Target, the PTS HPr component phosphorylation site from Eubacteriales: MTSVKVKLMEINDVKDFVAAASLCAYDVDLVSGRYTVDAKSLMGIFSIVPSDSLECNIYSDNCDDFLDNIKKFIVE

Starting antibody Fv, with each chain numbered sequentially: VH: QVQLQQSGAELARPGASVKLSCKATGYTFTDYVIQWVKQRPGQGMEWIGAIHLVSGLTRYTQKFKGKATLTADKSSSTAFMQLRSLASEDSAVYYCARADYLRGRYNFDYWGQGTTLTVSS VL: QAVVTQESALTTSPGETVTLTCRSSTGAVATTHRANWVQEKPDHLFTGLIGGTSNRLPGVPARFSGSLIGDKAALTITGAQTEDEAIYFCALALDPYWVFGGGTKLTVL

Predicted complex (target, then binder):
């Protein structure tokens, strides 16, 4: 499992993020406090955004393609 | 009445390139993924990659990075796969298939009719 | 390099229950591998049957069901019909890609 923090503030950011997640064979989750939502679910993500910091849990050890897709949303 | 209509059979020479198409109709044009699969007799089926039709984002297996290029024209709801530097092992039937990305439940629900590519020496 | 293994061939009779299996070289198949089952009929007619291990596509007959049995994904046909004679492929999400099995040729006599 690989974990990064992401910032998703605008509707178009969410759509771009979901598009990237939808290409993954592996699962991707977003965590906001005690809420965990499927990153491939646009409706689920709308329940926890806008957010300047979400935990993104990527259930893969081979996720460089996904990380490249979402790099503009990754925060430190 | 979801339909994926693929382009017709292709005959190509070694070293050439070919561009295959997959036109999607019969459902609301929303965010969705088109997957590409190669089938050779005796080799089974291989997943090549996927494209998100609206965003144009792509994914490839390592084997097909540099061999295949996936593109999309969202105004015509058409996905394309270009295969370059063709060789005899590229002779196969190529399918497009739809994935329901909203829930990730159906990753190969509707299939195109296939496009046969023959690479003759 | 992960391998997905299916029975190469199975024979059944109309009205019988038959189970096709899908095994991964990487270990036990779990719901996270989101098994998909696809039917191939002549001439290259592919249709999706099952996604996400057990979710039947709309319009797929109720005799088709997907499950996990032991360490494998399984497609069960309860009361096989002659029209079910086909090749059945499974596909598993095996990090980071989709991997297809070799397919099972089902004969219904």
């Amino acid at each position: 499992m690989t974990s990064v923090k992401v910032k998703l503030m605008e509707i178009n950011d969410v759509k771009d993020f979901v598009a990237a997640a939808s290409l993954c064979a592996y699962d991707v989750d977003l965590v906001s406090g005690r809420y965990t939502v499927d990153a491939k679910s646009l409706m689920g993500i709308f329940s926890i955004v806008p957010s300047d910091s979400l935990e993104c849990n990527i259930y893969s050890d081979n996720c460089d393609d996904f990380l490249d897709n979402i790099k503009k949303f990754i925060v430190e | 009445q979801v339909q994926l209509q693929q382009s017709g059979a292709e005959l190509a020479r070694p070293g050439a390139s070919v561009k295959l198409s997959c036109k999607a109709t019969g459902y609301t044009f929303t965010d969705y993924v088109i997957q590409w699969v190669k089938q050779r007799p005796g080799q089974g089926m291989e997943w090549i990659g996927a494209i998100h039709l609206v965003s144009g984002l792509t994914r490839y297996t390592q084997k097909f990075k540099g061999k295949a290029t996936l593109t999309a024209d969202k105004s015509s709801s058409t996905a394309f796969m270009q295969l370059r530097s063709l060789a005899s092992e590229d002779s196969a039937v190529y399918y497009c298939a739809r994935a329901d990305y909203l829930r990730g439940r159906y990753n190969f629900d509707y299939w195109g009719q296939g496009t046969t590519l023959t690479v003759s020496s | 390099q992960a391998v997905v293994t299916q029975e190469s061939a199975l024979t059944t009779s109309p009205g019988e229950t038959v189970t096709l299996t899908c095994r991964s070289s990487t270990g036990a198949v779990a719901t996270t591998h989101r098994a998909n089952w696809v039917q191939e009929k002549p001439d290259h007619l592919f249709t999706g049957l099952i996604g996400g291990t057990s979710n039947r596509l709309p319009g797929v007959p109720a005799r088709f069901s997907g499950s996990l049995i032991g360490d494998k994904a399984a497609l069960t046909i309860t009361g096989a019909q002659t029209e079910d004679e086909a090749i059945y492929f499974c596909a598993l999400a095996l990090d980071p890609y989709w991997v297809f099995g070799g397919g099972t040729k089902l004969t219904v006599l």

All structures and binding changes here are computed predictions, and none has been checked by measurement.

## Light Pro96

Problem: What does light P96W do in CDR-L3?

Solution: The mutant is predicted to bind much more weakly. Pro96 rests against target Tyr26 and Asn62, whereas with tryptophan no reliable binding pose emerges. Proline's compact ring probably both fits this spot and holds the loop in shape.

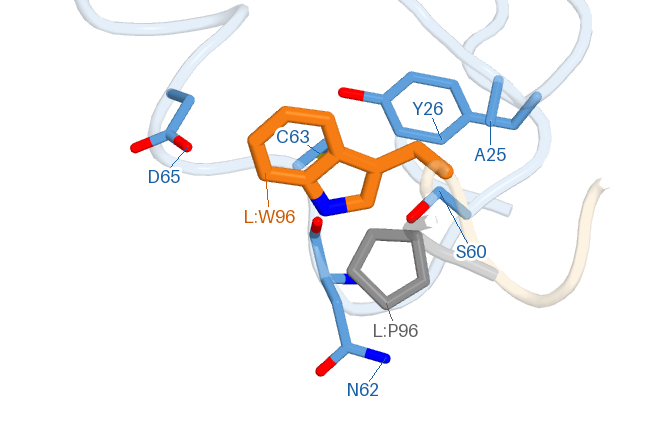
Light P96W overlaid on the earlier design's pose near target Tyr26 and Asn62, with the old side chain gray, the new one orange and target residues blue. Throughout, dashed lines are the polar contacts of just the one model drawn; the description keeps to bonds found in a majority of the models.

## Light Thr32

Problem: How does light T32S fare in CDR-L1?

Solution: Predicted binding is essentially unchanged, and the starting sequence remains the working design. Threonine only grazes target Asp27 and serine makes no lasting contact, so the lost methyl group seems to contribute little.

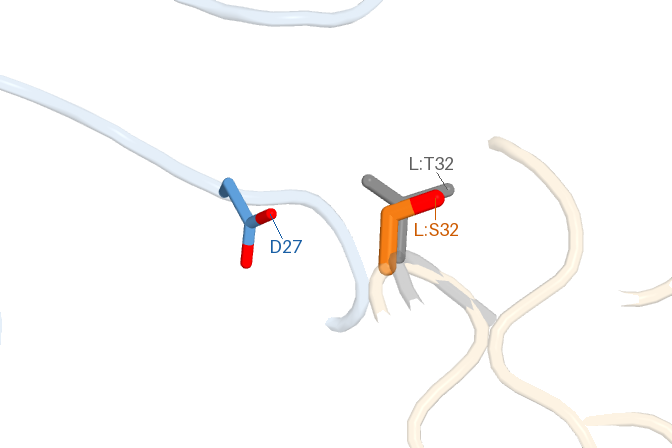
Light T32S beside target Asp27.

## Heavy Arg103

Problem: What follows from heavy R103F in CDR-H3?

Solution: It comes out far behind in the prediction. Arginine brushes target Asp38, while phenylalanine finds no consistent partner. Elsewhere, heavy Leu57 and Arg59 lose target Asn69, and Arg59 also leaves target Asp65. Arginine's guanidinium group may suit the acidic surface more than its faint contact suggests.

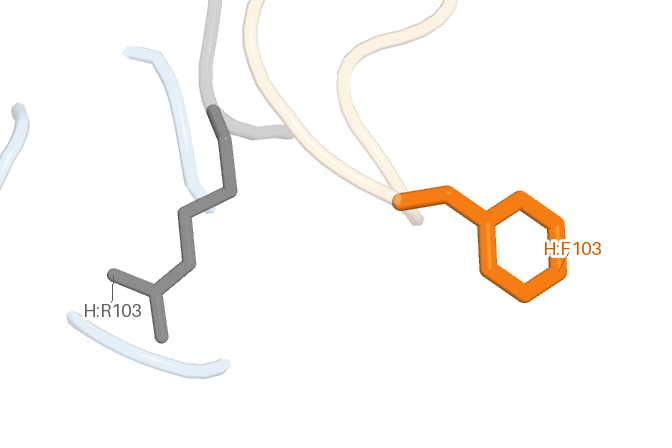
Heavy R103F, with the old binder overlaid on the new pose and no target residue close enough to draw.

## Heavy Arg59 and Tyr101

Problem: What happens with heavy R59L/Y101L, in CDR-H2 and CDR-H3?

Solution: This mutant is predicted to bind more weakly. Leu59 keeps arginine's packing on target Leu23 and Asp65 and adds Cys24, but cannot hydrogen-bond to Asn69. Leu101 meets target Ser22, as tyrosine does. Heavy His52 also loses target Leu23, and heavy Leu57 loses Asn69. The missing hydrogen bond is a plausible cost, though either replacement could be responsible.

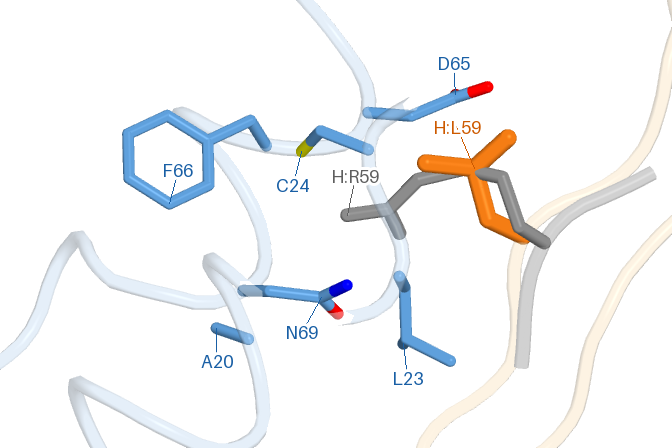
Heavy R59L among target Leu23, Cys24, Asp65 and Asn69.

## Heavy Tyr101 and light Asp95

Problem: How does heavy Y101R with light D95S compare?

Solution: The prediction puts it level with the working design, so neither replacement is kept. Heavy Arg101 gives up packing on target Ser22 and only skims Lys40 and Leu42. In CDR-L3, Ser95 retains the hydrogen bond to target Ser60 but loses the packing there and the bond to the Asp61 backbone. These losses do not explain the even result.

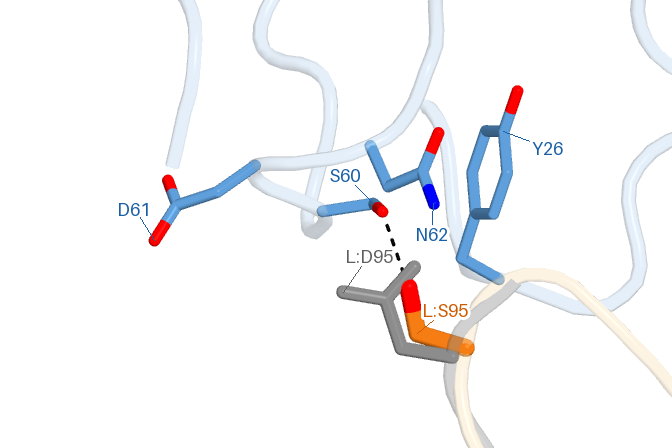
Light D95S near target Ser60, Asp61 and Asn62.

## Light Thr32 again

Problem: What is the effect of light T32I?

Solution: Weaker binding is predicted. Isoleucine, like threonine, hardly reaches target Asp27, so the contacts offer no explanation. Since serine is tolerated, this position may prefer a small polar side chain to a larger hydrophobic one.

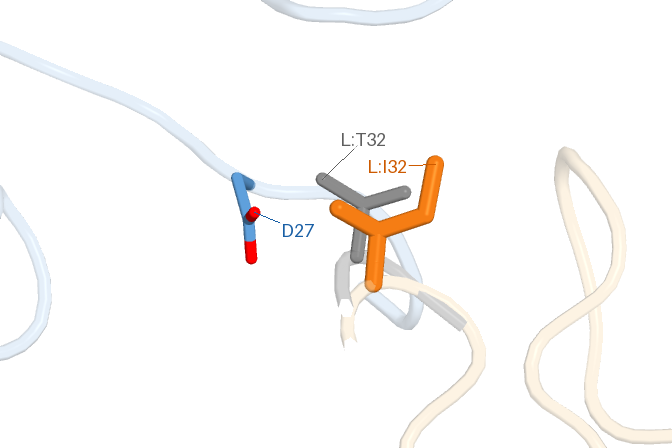
Light T32I beside target Asp27.

## Heavy Leu102 and light Arg34

Problem: Where does heavy L102I with light R34L land?

Solution: It falls far behind in the prediction, with no dependable pose. In the working design, heavy Leu102 lightly touches target Lys40 and Ser41. Light Arg34, in CDR-L1, hydrogen-bonds to the target Ala25 backbone and forms a salt bridge with Asp27, despite the like charge of Lys40 nearby. Leucine can make neither bond, but the two replacements' effects cannot be separated.

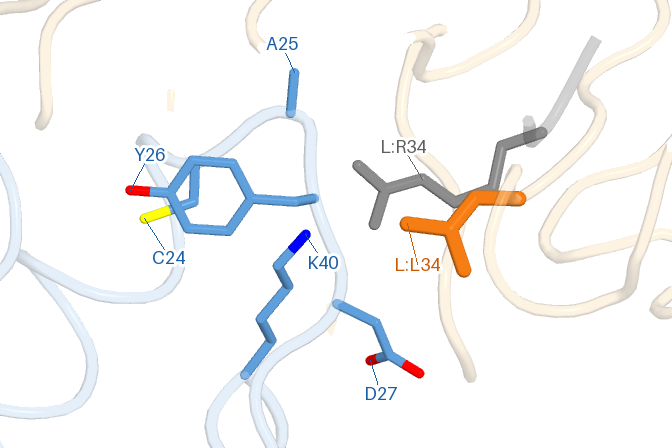
Light R34L near target Ala25, Asp27 and Lys40.

## Heavy Leu102 and light Pro96

Problem: What if heavy L102I is paired with light P96V?

Solution: Predicted binding is much weaker, and the pose is too uncertain to read new contacts. The replacements remove light Pro96 from target Tyr26 and Asn62 and shift the branch point of the heavy side chain beside target Lys40 and Ser41. The result fits a need for proline, but L102I, present in this mutant and the previous one, could also be the cause.

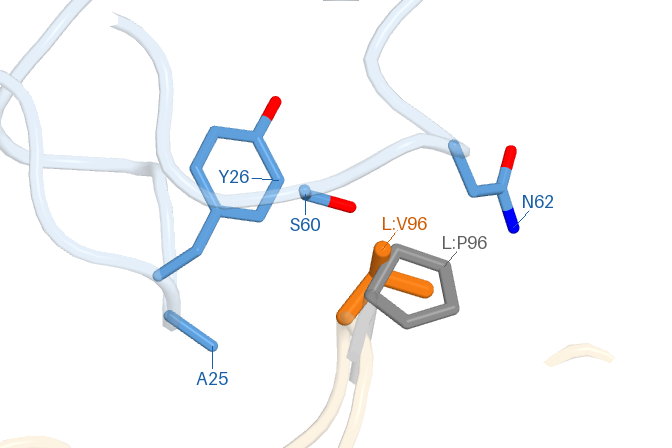
Light P96V near target Tyr26 and Asn62.

## Heavy His52 and Arg59

Problem: How does CDR-H2 respond to heavy H52V/R59Q?

Solution: The mutant comes out far behind in the prediction and has no trustworthy pose. Before the change, His52 lies against target Ala19 and Leu23, while Arg59 spans Leu23, Asp65 and Asn69. Both new side chains are shorter, and glutamine is uncharged, so together they may cover this helical surface poorly.

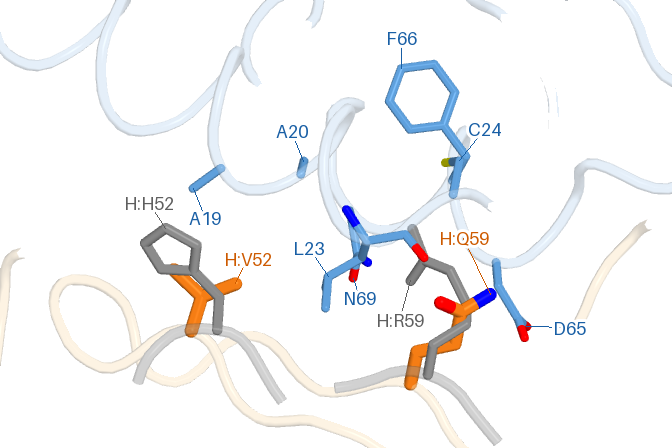
Heavy H52V/R59Q near target Ala19, Leu23, Asp65 and Asn69.

## Heavy Arg59 and Arg103

Problem: What comes of heavy R59V/R103K?

Solution: It is predicted to bind far more weakly. Val59 still packs against target Leu23 and Asp65 but lacks the hydrogen bond to Asn69. Lys103 stays positive yet loses arginine's slight contact with target Asp38. Either change, or both, may account for the drop.

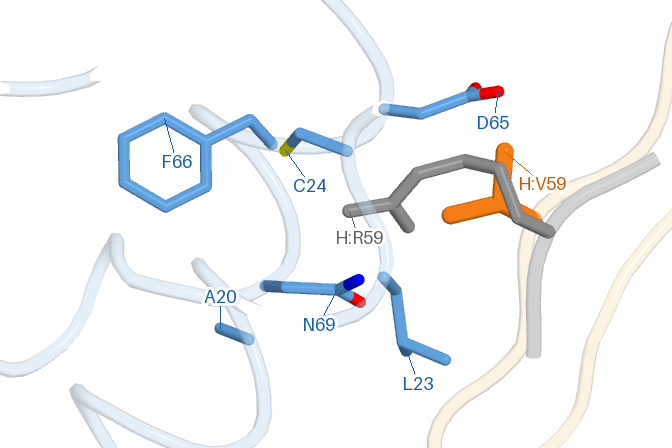
Heavy R59V among target Leu23, Asp65 and Asn69.

## Heavy Ser55

Problem: What does heavy S55G do in CDR-H2?

Solution: The prediction places it far behind, without a reliable pose. Serine only brushes target Ala19, too little to explain such a loss. Glycine may loosen the loop that presents heavy His52 and Leu57 to the target.

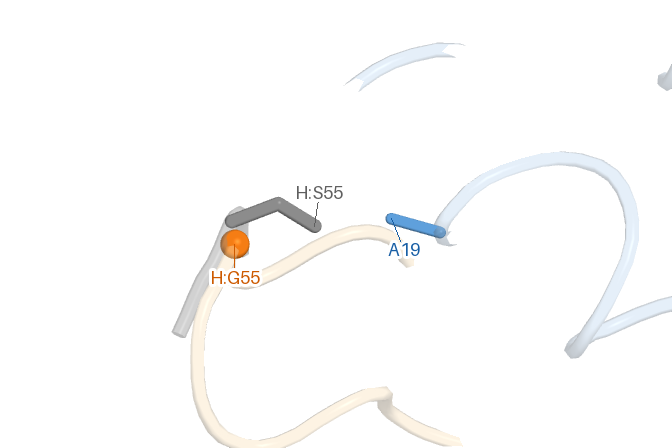
Heavy S55G beside target Ala19.

## Heavy Val33 and light Thr32

Problem: How does heavy V33T with light T32S fare?

Solution: This mutant is predicted to bind more tightly, and both replacements enter the working design. In CDR-H1, Thr33 keeps valine's packing on target Leu23 and adds Ser22. Light Ser32 again loses the faint contact with target Asp27. Because T32S alone makes no clear difference, V33T is the likelier source of the gain. Threonine has valine's shape with a hydroxyl, which may suit a spot where leucine adjoins serine.

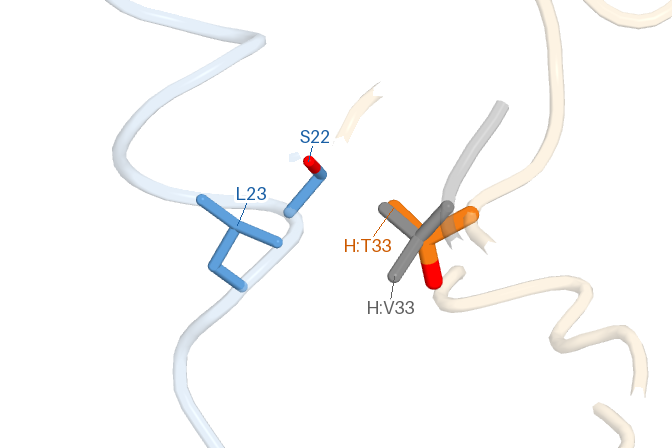
Heavy V33T against target Ser22 and Leu23.

## Heavy Tyr101

Problem: What does heavy Y101R do alone in the new working design?

Solution: Much weaker binding is predicted. Tyrosine now packs on target Ser22 and Lys40, and arginine only grazes them. Heavy Leu102 also loses its packing on Lys40, and light Asp95 its hydrogen bond to target Asn62. Y101R was tolerated alongside light D95S in the starting design, so its cost seems to depend on context, perhaps because tyrosine here has more packing to lose.

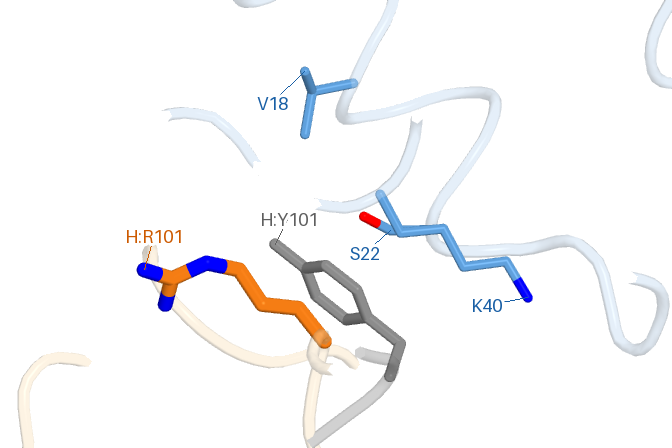
Heavy Y101R near target Ser22 and Lys40.

## Heavy Arg59

Problem: What is the outcome of heavy R59T?

Solution: It comes out behind in the prediction. Threonine keeps the packing on target Leu23 and Asp65 and hydrogen-bonds to Asp65 instead of Asn69. The backbones of heavy Thr58 and Tyr60 gain bonds to target Asn69 and Asp65, respectively. However, light Asp95 loses its bonds to target Asn62 and the Asp61 backbone, along with its like-charge approach to Asp61. The shorter side chain may shift the binder, gaining locally at a cost elsewhere.

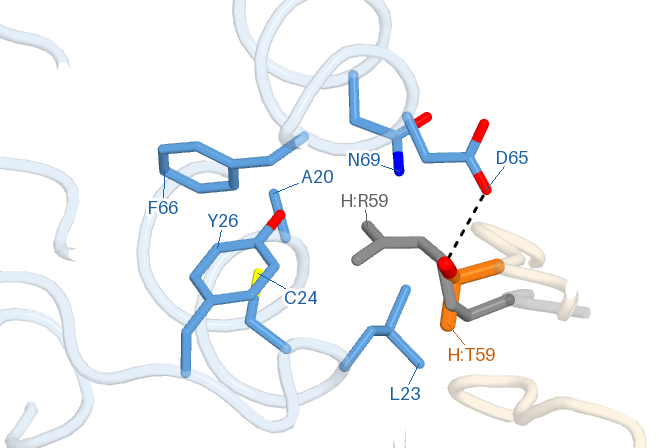
Heavy R59T among target Leu23, Asp65 and Asn69.

## Heavy Arg59 and light Trp98

Problem: What happens when heavy R59F is combined with light W98R?

Solution: The pair is predicted to bind much more weakly. Heavy Phe59 packs on target Leu23, Cys24, Tyr26 and Asp65 but drops the Asn69 hydrogen bond. In CDR-L3, Arg98 trades tryptophan's packing on target Ala25 for bonds to the Ser22 and Leu23 backbone. The heavy Thr58 backbone gains a bond to target Asn69, and light Arg34 a salt bridge with target Asp38. Meanwhile, heavy Leu102 leaves target Lys40 and Ser41, and heavy Arg103 stops packing on target Asp27. The new contacts apparently cannot offset these losses, though neither replacement can be singled out.

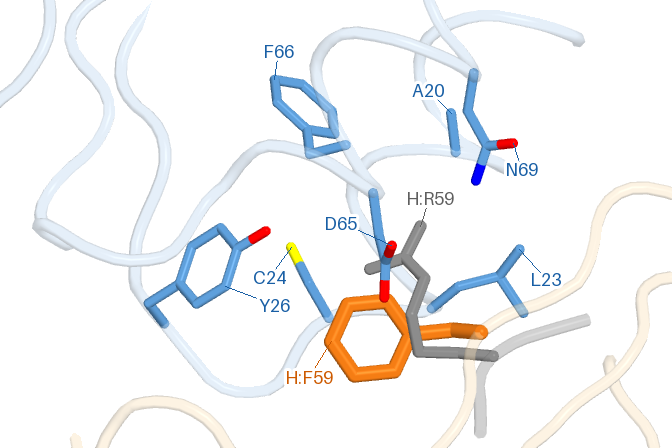
Heavy R59F among target Leu23, Cys24, Tyr26 and Asp65.

## Heavy Tyr106

Problem: What does heavy Y106Q do in CDR-H3?

Solution: The mutant comes out ahead in the prediction and becomes the working design. Neither tyrosine nor glutamine holds a contact with the target, so direct contacts do not explain the gain. An indirect effect on the loop's shape is possible.

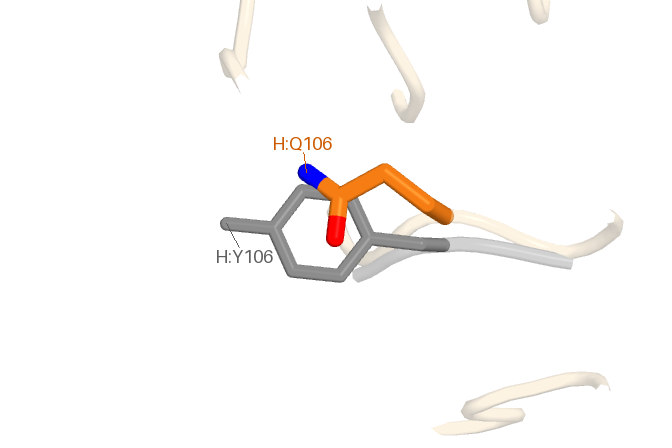
Heavy Y106Q, with no target residue close enough to draw.

## What this target wants

The best design carries heavy V33T/Y106Q and light T32S, and is predicted to bind much more tightly than the start, with a confidently modelled interface: VH: QVQLQQSGAELARPGASVKLSCKATGYTFTDYTIQWVKQRPGQGMEWIGAIHLVSGLTRYTQKFKGKATLTADKSSSTAFMQLRSLASEDSAVYYCARADYLRGRQNFDYWGQGTTLTVSS VL: QAVVTQESALTTSPGETVTLTCRSSTGAVATSHRANWVQEKPDHLFTGLIGGTSNRLPGVPARFSGSLIGDKAALTITGAQTEDEAIYFCALALDPYWVFGGGTKLTVL

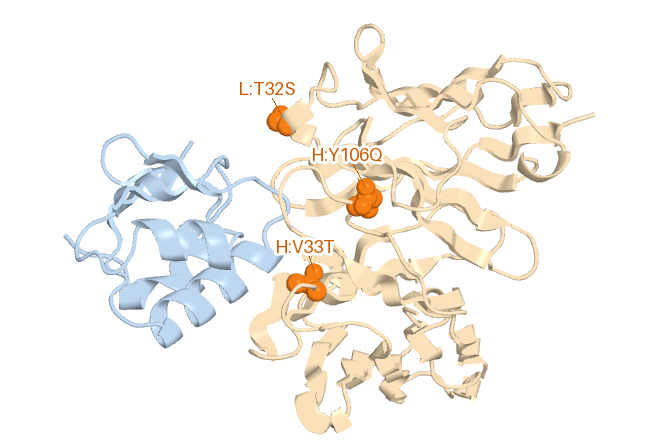
The final complex, with the target pale blue, the binder pale orange and side chains that differ from the start as orange spheres.

The predictions favor close packing on the target helix from Ala19 to Leu23, supplied by a small polar threonine at heavy 33, a histidine ring at heavy 52 and hydrophobic heavy Leu57. They favor a long arginine at heavy 59, linking target Leu23, Asp65 and Asn69, while heavy Lys65 forms a salt bridge with that aspartate.

In CDR-H3, the favored arrangement has aromatic Tyr101 and aliphatic Leu102 against target Lys40. Heavy Arg103 forms salt bridges with target Asp27, Asp29 and Asp38 in the final model. On the light chain, Ala93 and Trp98 cover target Ala25 while Arg34 bonds to its backbone. Light Pro96 fits against target Tyr26 and Asn62, and polar light Asp95 bonds to the target loop from Ser60 to Asn62.

The predictions argue against replacing heavy Arg59, heavy Arg103 or light Pro96, and against glycine at heavy 55 or isoleucine at light 32. Evidence at heavy 52 and 102 and light 34 and 98 comes only from paired replacements. Positions with little or no target contact, such as heavy 55 and 106, can still move predicted binding in either direction.